The binder covered a surface formed mostly by β-strands, with a few adjoining loop residues, on an ATP synthase F1 complex delta/epsilon subunit N-terminal domain-containing protein from unclassified Candidatus Rokubacteria. This surface mixed hydrophobic side chains with charged residues and exposed backbone.

Target sequence: MTGIFKVSIFDQGRKLYDAVASQVTLPGVEGELAVLDFHGPMISLLKAGRISVDGKYLPIRQGVALVDRNELLVLVER

The binder was an antibody Fv with this starting sequence: VH: EVKLLESGGGLVQPGGSQKLSCAASGFTFSDYAMSWVRQAPGKGLEWIGEIQSSGSVQNYTPSLKDKFIISRDNAKNTLYLQMSKVRSEDTALYYCARLFGFYPDYWGQGTTLTVSS VL: DIVMTQAAFSNPVTLGTSASISCRSSKSFDDPDAGLAMYWYLQKPGQSPQLLIYQYSKRASGVPDRFSSSGSGTDFTLRISRVEAEDVGVYYCAQGSFDDLTFGGGTKLEIK

The two are predicted to dock like this:
């Protein structure tokens, strides 16, 4: 059973998402990233593409993702 | 066991206000987004809106925006729906639902609001 | 706004045979800018809705493998193999973007 972790997504200071998820997929500049529970700390730049939060997509033009202590923070520009 | 119990329904006059409540148990309420969905008698399901876990993000069906306000009290594990200027078409069974991110994964049994003079 | 269209009734089926329930969306799922997801719900008589299918084609916990979902673009189908009496109810498709959700009008499954 895949665990859950907290996810926050912001667009220019406006919070778009604030809840748990089991899997997030990000369009990293170096390639697609998958984030699940207990993912190690990271910072990643995001390119144009789509974020997936448990299968629901959010198109973005660019962004930054930070993972720390079982929480994912994503800053996006749509 | 996830449990959602709606209350606060009943008879209201047109133009009045009503506040519905949903008591949640069996899960960490503050981790989950929540939603209200209604069903008019003999009709289908209508999404009213949602509120994210901290309460700072709310989204609504556009036609119901400004008429309904969704709020939550994470200390009391309670979801609320504040309704204003109710009309006869607001007569419905109102469901509380837990969202796994974006979609209802658990539903309450609903509370009935009846709007009549 | 997204409009989800379903026929109010399915063709009646004989117990043990297959049924299909169709759903059409006003907005293409294949549009990369739409960010849409698809879901299916069942409301049995006198009960609250329950989740059958999420993330387009994944079955919810406890849902038998005789339920499956398919489709693309604007057209989606829920298939039920070996229909049982307990499958009677109204089936709702739903679609939403990141900040909304819209239900179809529901399709009642009828048994001959």

Binder residues are labelled heavy or light and numbered sequentially along each chain. At the start, heavy CDR-H1 and CDR-H2 lay along the target strand running from K15 to V20, while the light chain met mainly the target segment from V53 to L58. Heavy CDR-H3 reached both regions.

Each trial introduced one or more mutations into the template, the best design up to that point. All contacts and outcomes were derived by predicting structures and scoring their interfaces, and none was measured.

## Trial 1: heavy F100K

Lysine replaced heavy F100, whose ring rested against target I4 and S22. The mutant was inferior to the template by the score and was discarded. No reliable complex was predicted, so its contacts were unknown, but a charged side chain was probably a poor substitute beside the hydrophobic target I4.

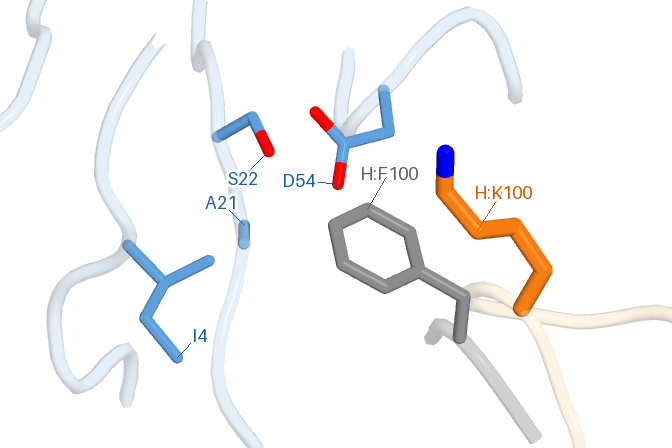
Heavy F100K is shown near target I4, A21, S22 and D54, with the old side chain in gray, the new one in orange and target residues in blue. In every panel, a dashed line is a polar contact in that particular model; the description keeps to bonds found in a majority of the models.

## Trial 2: heavy S54G/light A37N

Heavy S54, which hydrogen-bonded to target D18 through both backbone and side chain, became glycine. Light A37, in contact with target K56, became asparagine. By the score the pair was about level with the template, which was retained. The glycine only grazed target D18, whereas the asparagine kept the K56 contact and bonded to the backbone of target G55. A loss on one chain may have offset a gain on the other.

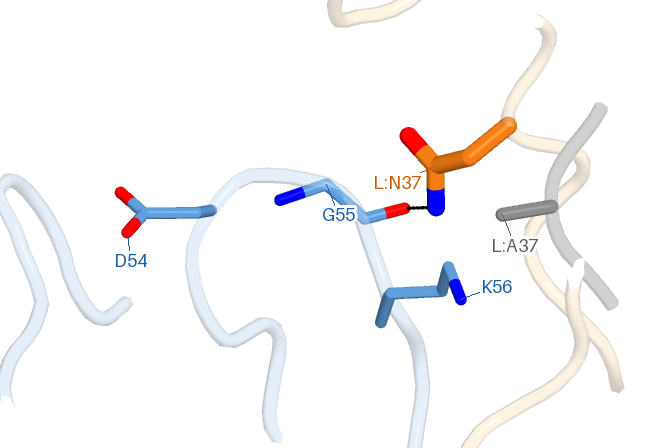
Light A37N is shown with target D54, G55 and K56.

## Trial 3: heavy S53Q

This mutation lengthened heavy S53, a CDR-H2 residue hydrogen-bonded to the backbone and side chain of target D18. Glutamine proved inferior by the score. The binder could not be placed with confidence, possibly because the close approach to this strand left little room for a longer side chain.

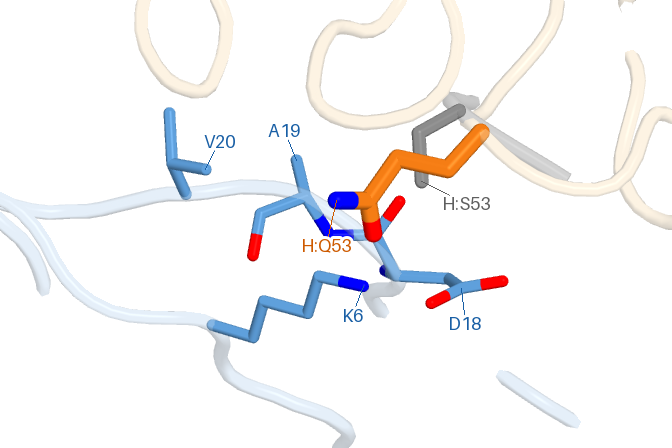
Heavy S53Q is shown with target K6, D18, A19 and V20.

## Trial 4: light G35I

Light G35 in CDR-L1, which only brushed target K56 and Y57, was changed to isoleucine. The score rated the result inferior, and the starting design remained the template. The prediction gave no dependable binding arrangement. A β-branched residue may have disturbed a loop shape that glycine allowed.

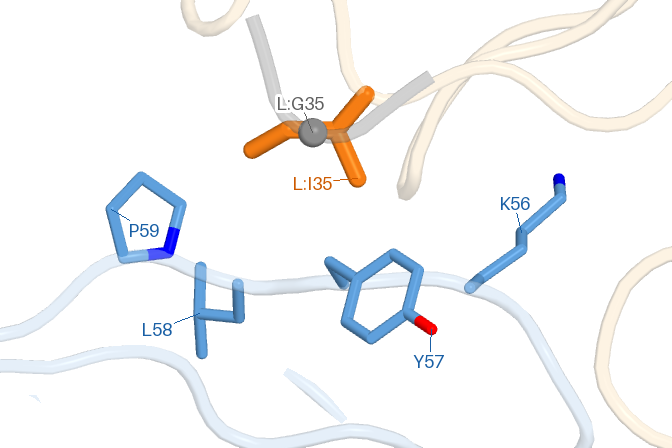
Light G35I appears beside target K56, Y57, L58 and P59.

## Trial 5: heavy F102G

Glycine replaced heavy F102 in CDR-H3, removing a ring that lay against target Y17, V53 and K56. This design was superior by the score and became the template. The glycine backbone hydrogen-bonded to target K56, and light F98 gained contact with target Y57. The rigid ring may have obstructed a polar interaction worth more than its own packing.

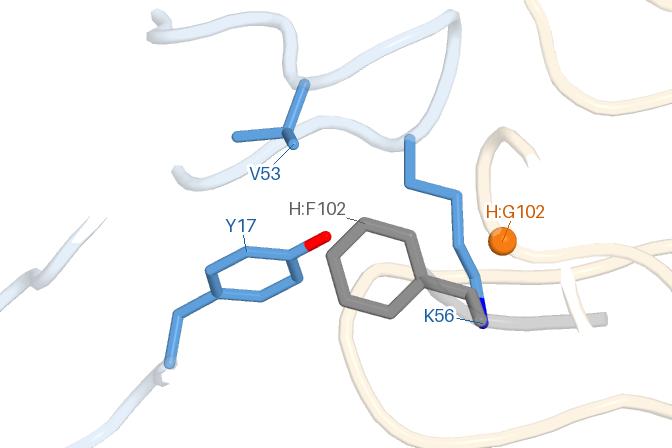
Heavy F102G is shown with target Y17, V53 and K56.

## Trial 6: heavy G101R

The neighbouring heavy G101, in marginal contact with target V53, D54 and K56, was mutated to arginine. The score judged the mutant superior, and it was carried forward. The arginine lay against target D54, while heavy F100 traded contact with target S22 for A21. Positive charge near the aspartate probably helped, although no salt bridge was seen.

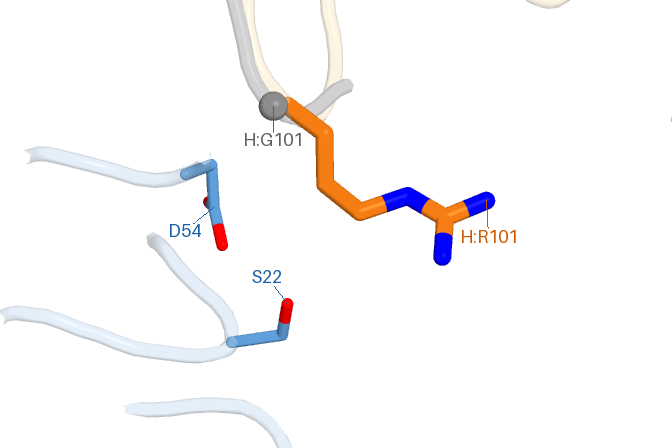
Heavy G101R is shown with target S22 and D54.

## Trial 7: light L36Q/F98V

Light L36, which skimmed target G55, became glutamine. Valine replaced light F98, a CDR-L3 residue spanning target Y17, V53, K56, Y57 and L58. The double mutant was far inferior by the score and yielded no trustworthy complex. Loss of the broad aromatic contact was a plausible cause, but the effects of the two mutations could not be separated.

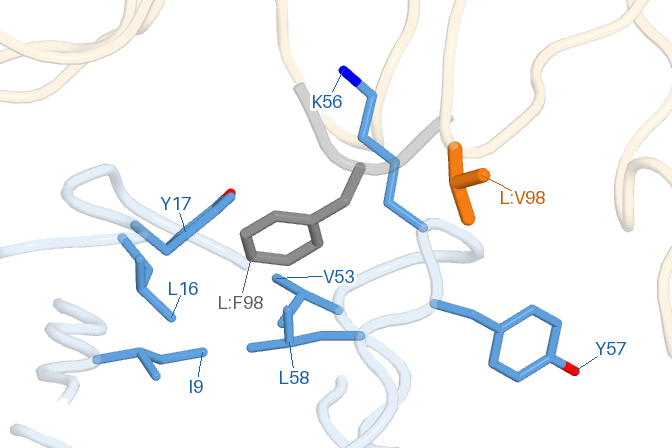
Light F98V is shown among target I9, Y17, V53, K56, Y57 and L58.

## Trial 8: light A37L/G96Y

Two small residues were enlarged, light A37 to leucine and light G96 to tyrosine. In the template they made only faint contact with target G55 and K56, respectively. By the score, the combination was inferior. The leucine settled against target G55, and the tyrosine contacted and hydrogen-bonded to target K56. That lysine also gained a bond from the backbone of light F98, but lost those from heavy G102 and light S97. The added bulk may have displaced a better arrangement around it.

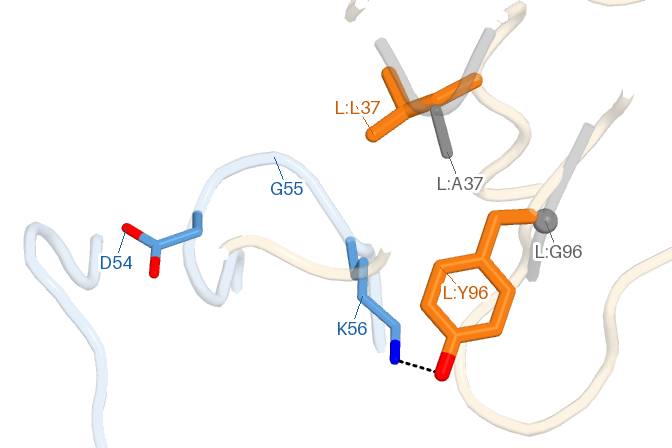
Light A37L/G96Y is shown with target D54, G55 and K56.

## Trial 9: heavy S53Y

Tyrosine was placed at heavy S53, where serine still hydrogen-bonded to target D18. The outcome was far inferior by the score. The tyrosine contacted target K6, D18 and A19 and kept some bonding to D18. However, heavy D31 and Y32 lost interactions with target V20, and heavy S54 lost its backbone bond to target D18. Together with the glutamine result, this suggested that large residues here disrupted the fit along the strand.

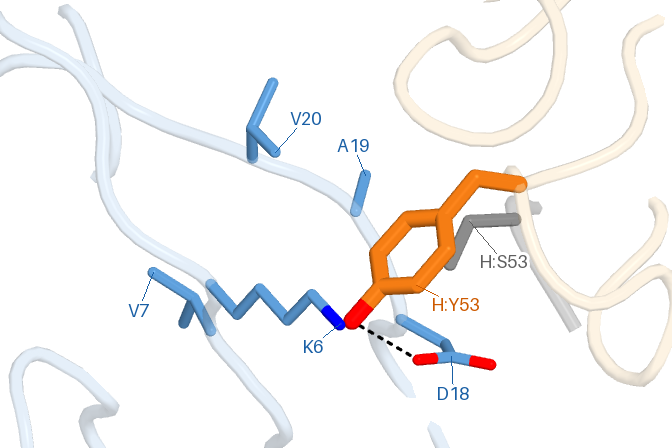
Heavy S53Y is shown with target K6, V7, D18, A19 and V20.

## Trial 10: heavy R101Y

Heavy R101, lying against target D54, was exchanged for tyrosine. The score marked this mutation as inferior, so arginine stayed. The tyrosine scarcely reached target D54 and G55, and heavy F100 lost contact with target I4 and V20. A new salt bridge between heavy E50 and target K56 apparently did not compensate.

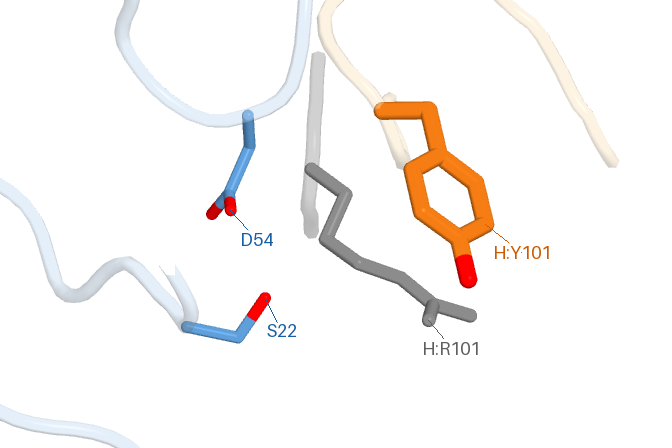
Heavy R101Y appears beside target S22 and D54.

## Trial 11: light G96K

Lysine replaced light G96, a CDR-L3 residue just within reach of target K56. Relative to the template, the mutant was far inferior by the score. The new side chain pressed against target K56, which lost its bond to heavy G102, and the backbone bond between heavy D31 and target V20 also disappeared. Crowding probably contributed, as it may have with tyrosine, now compounded by repulsion between like charges.

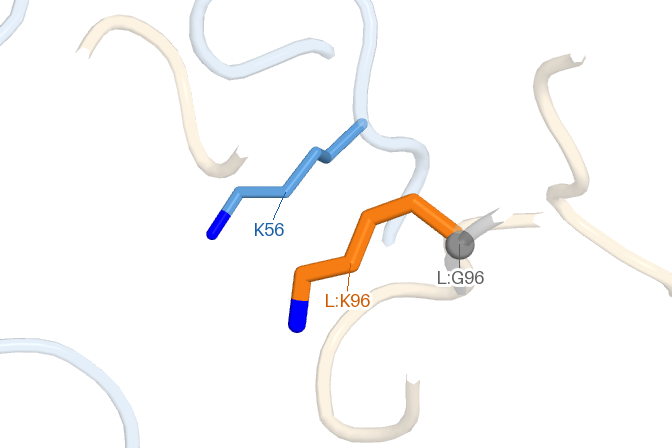
Light G96K is shown with target K56.

## Trial 12: light F98I

Light F98, whose ring covered target Y17, V53 and K56 through L58, was changed to isoleucine. This variant was inferior by the score and was not kept. Isoleucine preserved most of the contacts, but a backbone hydrogen bond replaced the packing against target Y57, and heavy F100 lost contact with target A21. The smaller, branched side chain probably filled this patch less completely.

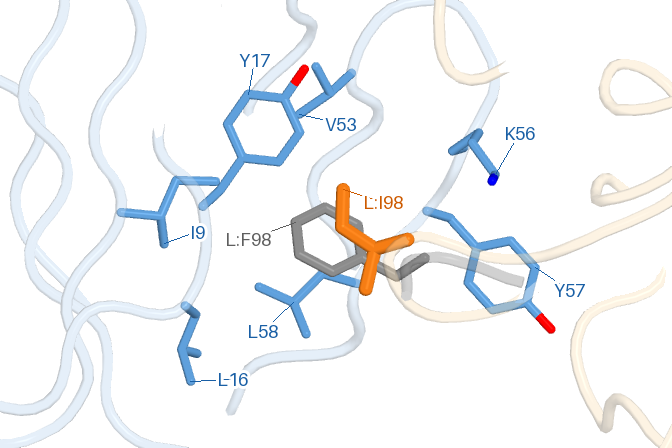
Light F98I is shown among target I9, Y17, V53, K56, Y57 and L58.

## Trial 13: heavy R101Q

Glutamine replaced heavy R101, removing the charge from the side chain that met target D54. The score placed it inferior to the template. Glutamine still contacted target D54 and hydrogen-bonded to S22, while bonding around target D18 rearranged and heavy Y32 lost contact with target V20. Arginine had now outscored glycine, tyrosine and glutamine, consistent with a preference for positive charge.

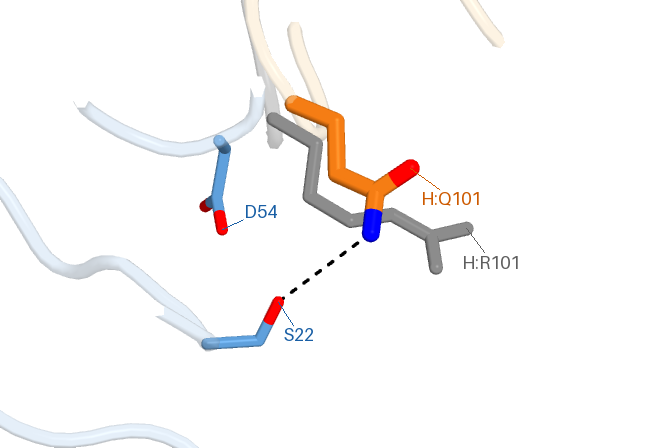
Heavy R101Q is shown with target S22 and D54.

## Trial 14: heavy Q52M

Heavy Q52 in CDR-H2, which rested against target D18, was mutated to methionine. The design was superior by the score and was adopted as the template. Methionine kept that contact and also reached target Y17. Its flexible, nonpolar side chain probably suited the aromatic ring better than an amide did.

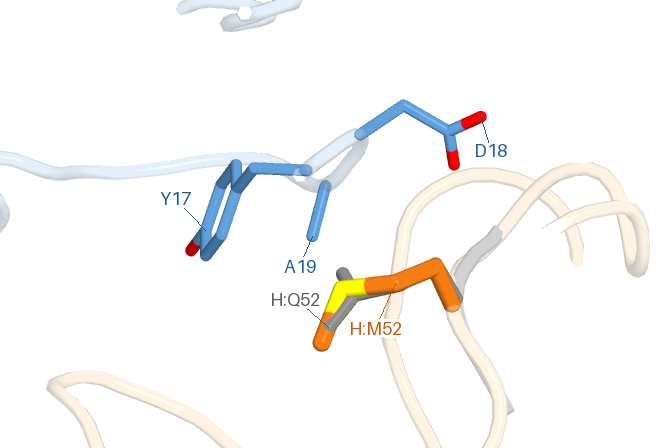
Heavy Q52M is shown with target Y17, D18 and A19.

## Trial 15: heavy Y32F/Y103S

Heavy Y32, a CDR-H1 residue touching target V20, became phenylalanine. Heavy Y103, which had no persistent target contact, became serine. By the score the pair was superior, and both mutations entered the template. Phenylalanine stayed against target V20, and serine likewise made no lasting contact. Heavy F100 lost contact with target A21, and heavy R101 lost a hydrogen bond to target S22. These contacts did not explain the gain, and neither mutation could be credited alone.

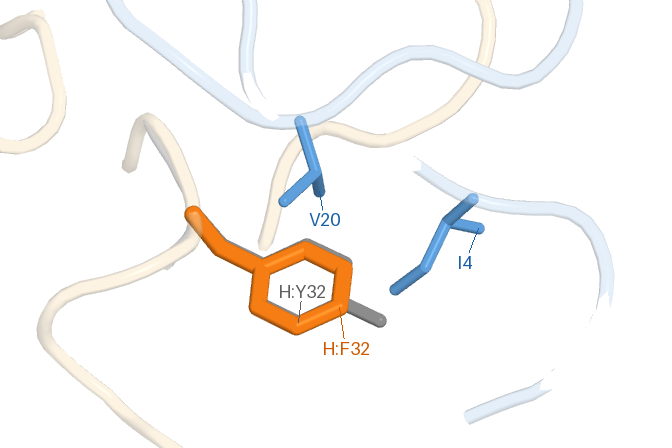
Heavy Y32F appears beside target I4 and V20.

## Trial 16: heavy Q58T/G102M

Threonine replaced heavy Q58, which did not consistently touch the target, and methionine replaced heavy G102, whose backbone bonded to target K56. The score was essentially unchanged, so the template stood. The threonine made no stable contact either. Methionine reached target Y17, V53 and K56, as the original phenylalanine had, yet preserved the backbone bond. That bond may therefore have mattered more than small size at this position.

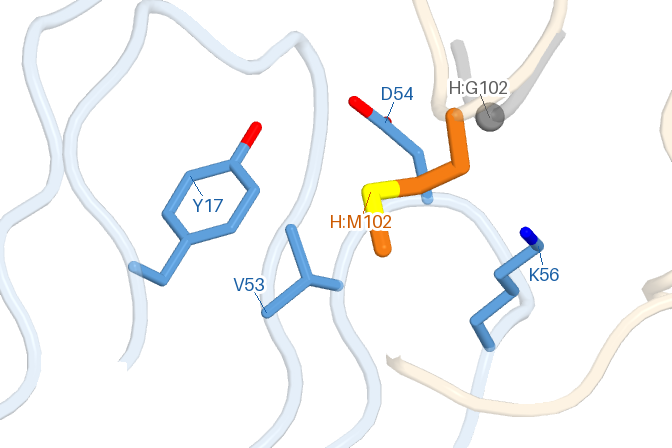
Heavy G102M is shown with target Y17, V53, D54 and K56.

## Resulting design

The best design carried heavy Y32F/Q52M/G101R/F102G/Y103S with an unchanged light chain. It was far superior to the start by the score, and its interface was predicted with confidence.

Final sequence: VH: EVKLLESGGGLVQPGGSQKLSCAASGFTFSDFAMSWVRQAPGKGLEWIGEIMSSGSVQNYTPSLKDKFIISRDNAKNTLYLQMSKVRSEDTALYYCARLFRGSPDYWGQGTTLTVSS VL: DIVMTQAAFSNPVTLGTSASISCRSSKSFDDPDAGLAMYWYLQKPGQSPQLLIYQYSKRASGVPDRFSSSGSGTDFTLRISRVEAEDVGVYYCAQGSFDDLTFGGGTKLEIK

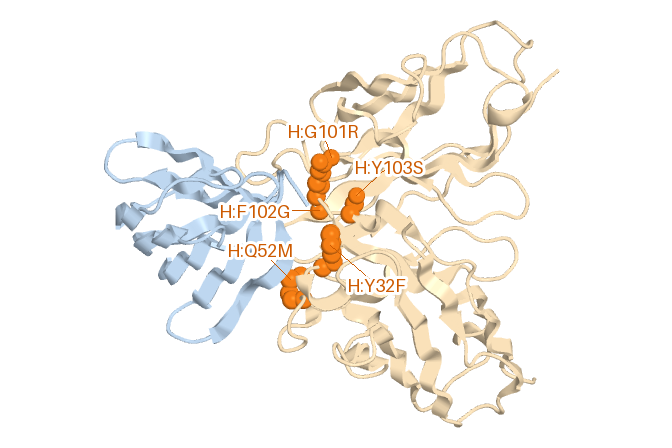
The whole final complex is shown with the target in pale blue, the binder in pale orange and the side chains that differ from the start as orange spheres.

Along the target strand from K15 to V20, the predictions favored close backbone pairing through heavy D31 and S53, with small hydroxyl side chains at heavy 53 and 54 beside target D18. They also favored hydrophobic residues on the nonpolar patches: heavy M52 at target Y17, heavy F32 and F100 around target V20 and I4, and an aromatic light F98 across target I9, Y17, V53 and L58.

Elsewhere, the predictions favored arginine at heavy 101 beside target D54, and a residue at heavy 102 that left its backbone free to bond to target K56. The backbones of light S97 and D100 also held that lysine, and salt bridges joined heavy D31 to target K6 and light D33 to target R50. The predictions disfavored bulk at heavy 53, light 35 and light 96, lysine at heavy 100 or light 96, and smaller branched residues at light 98. Added side-chain contacts were generally a poor exchange for existing backbone hydrogen bonds.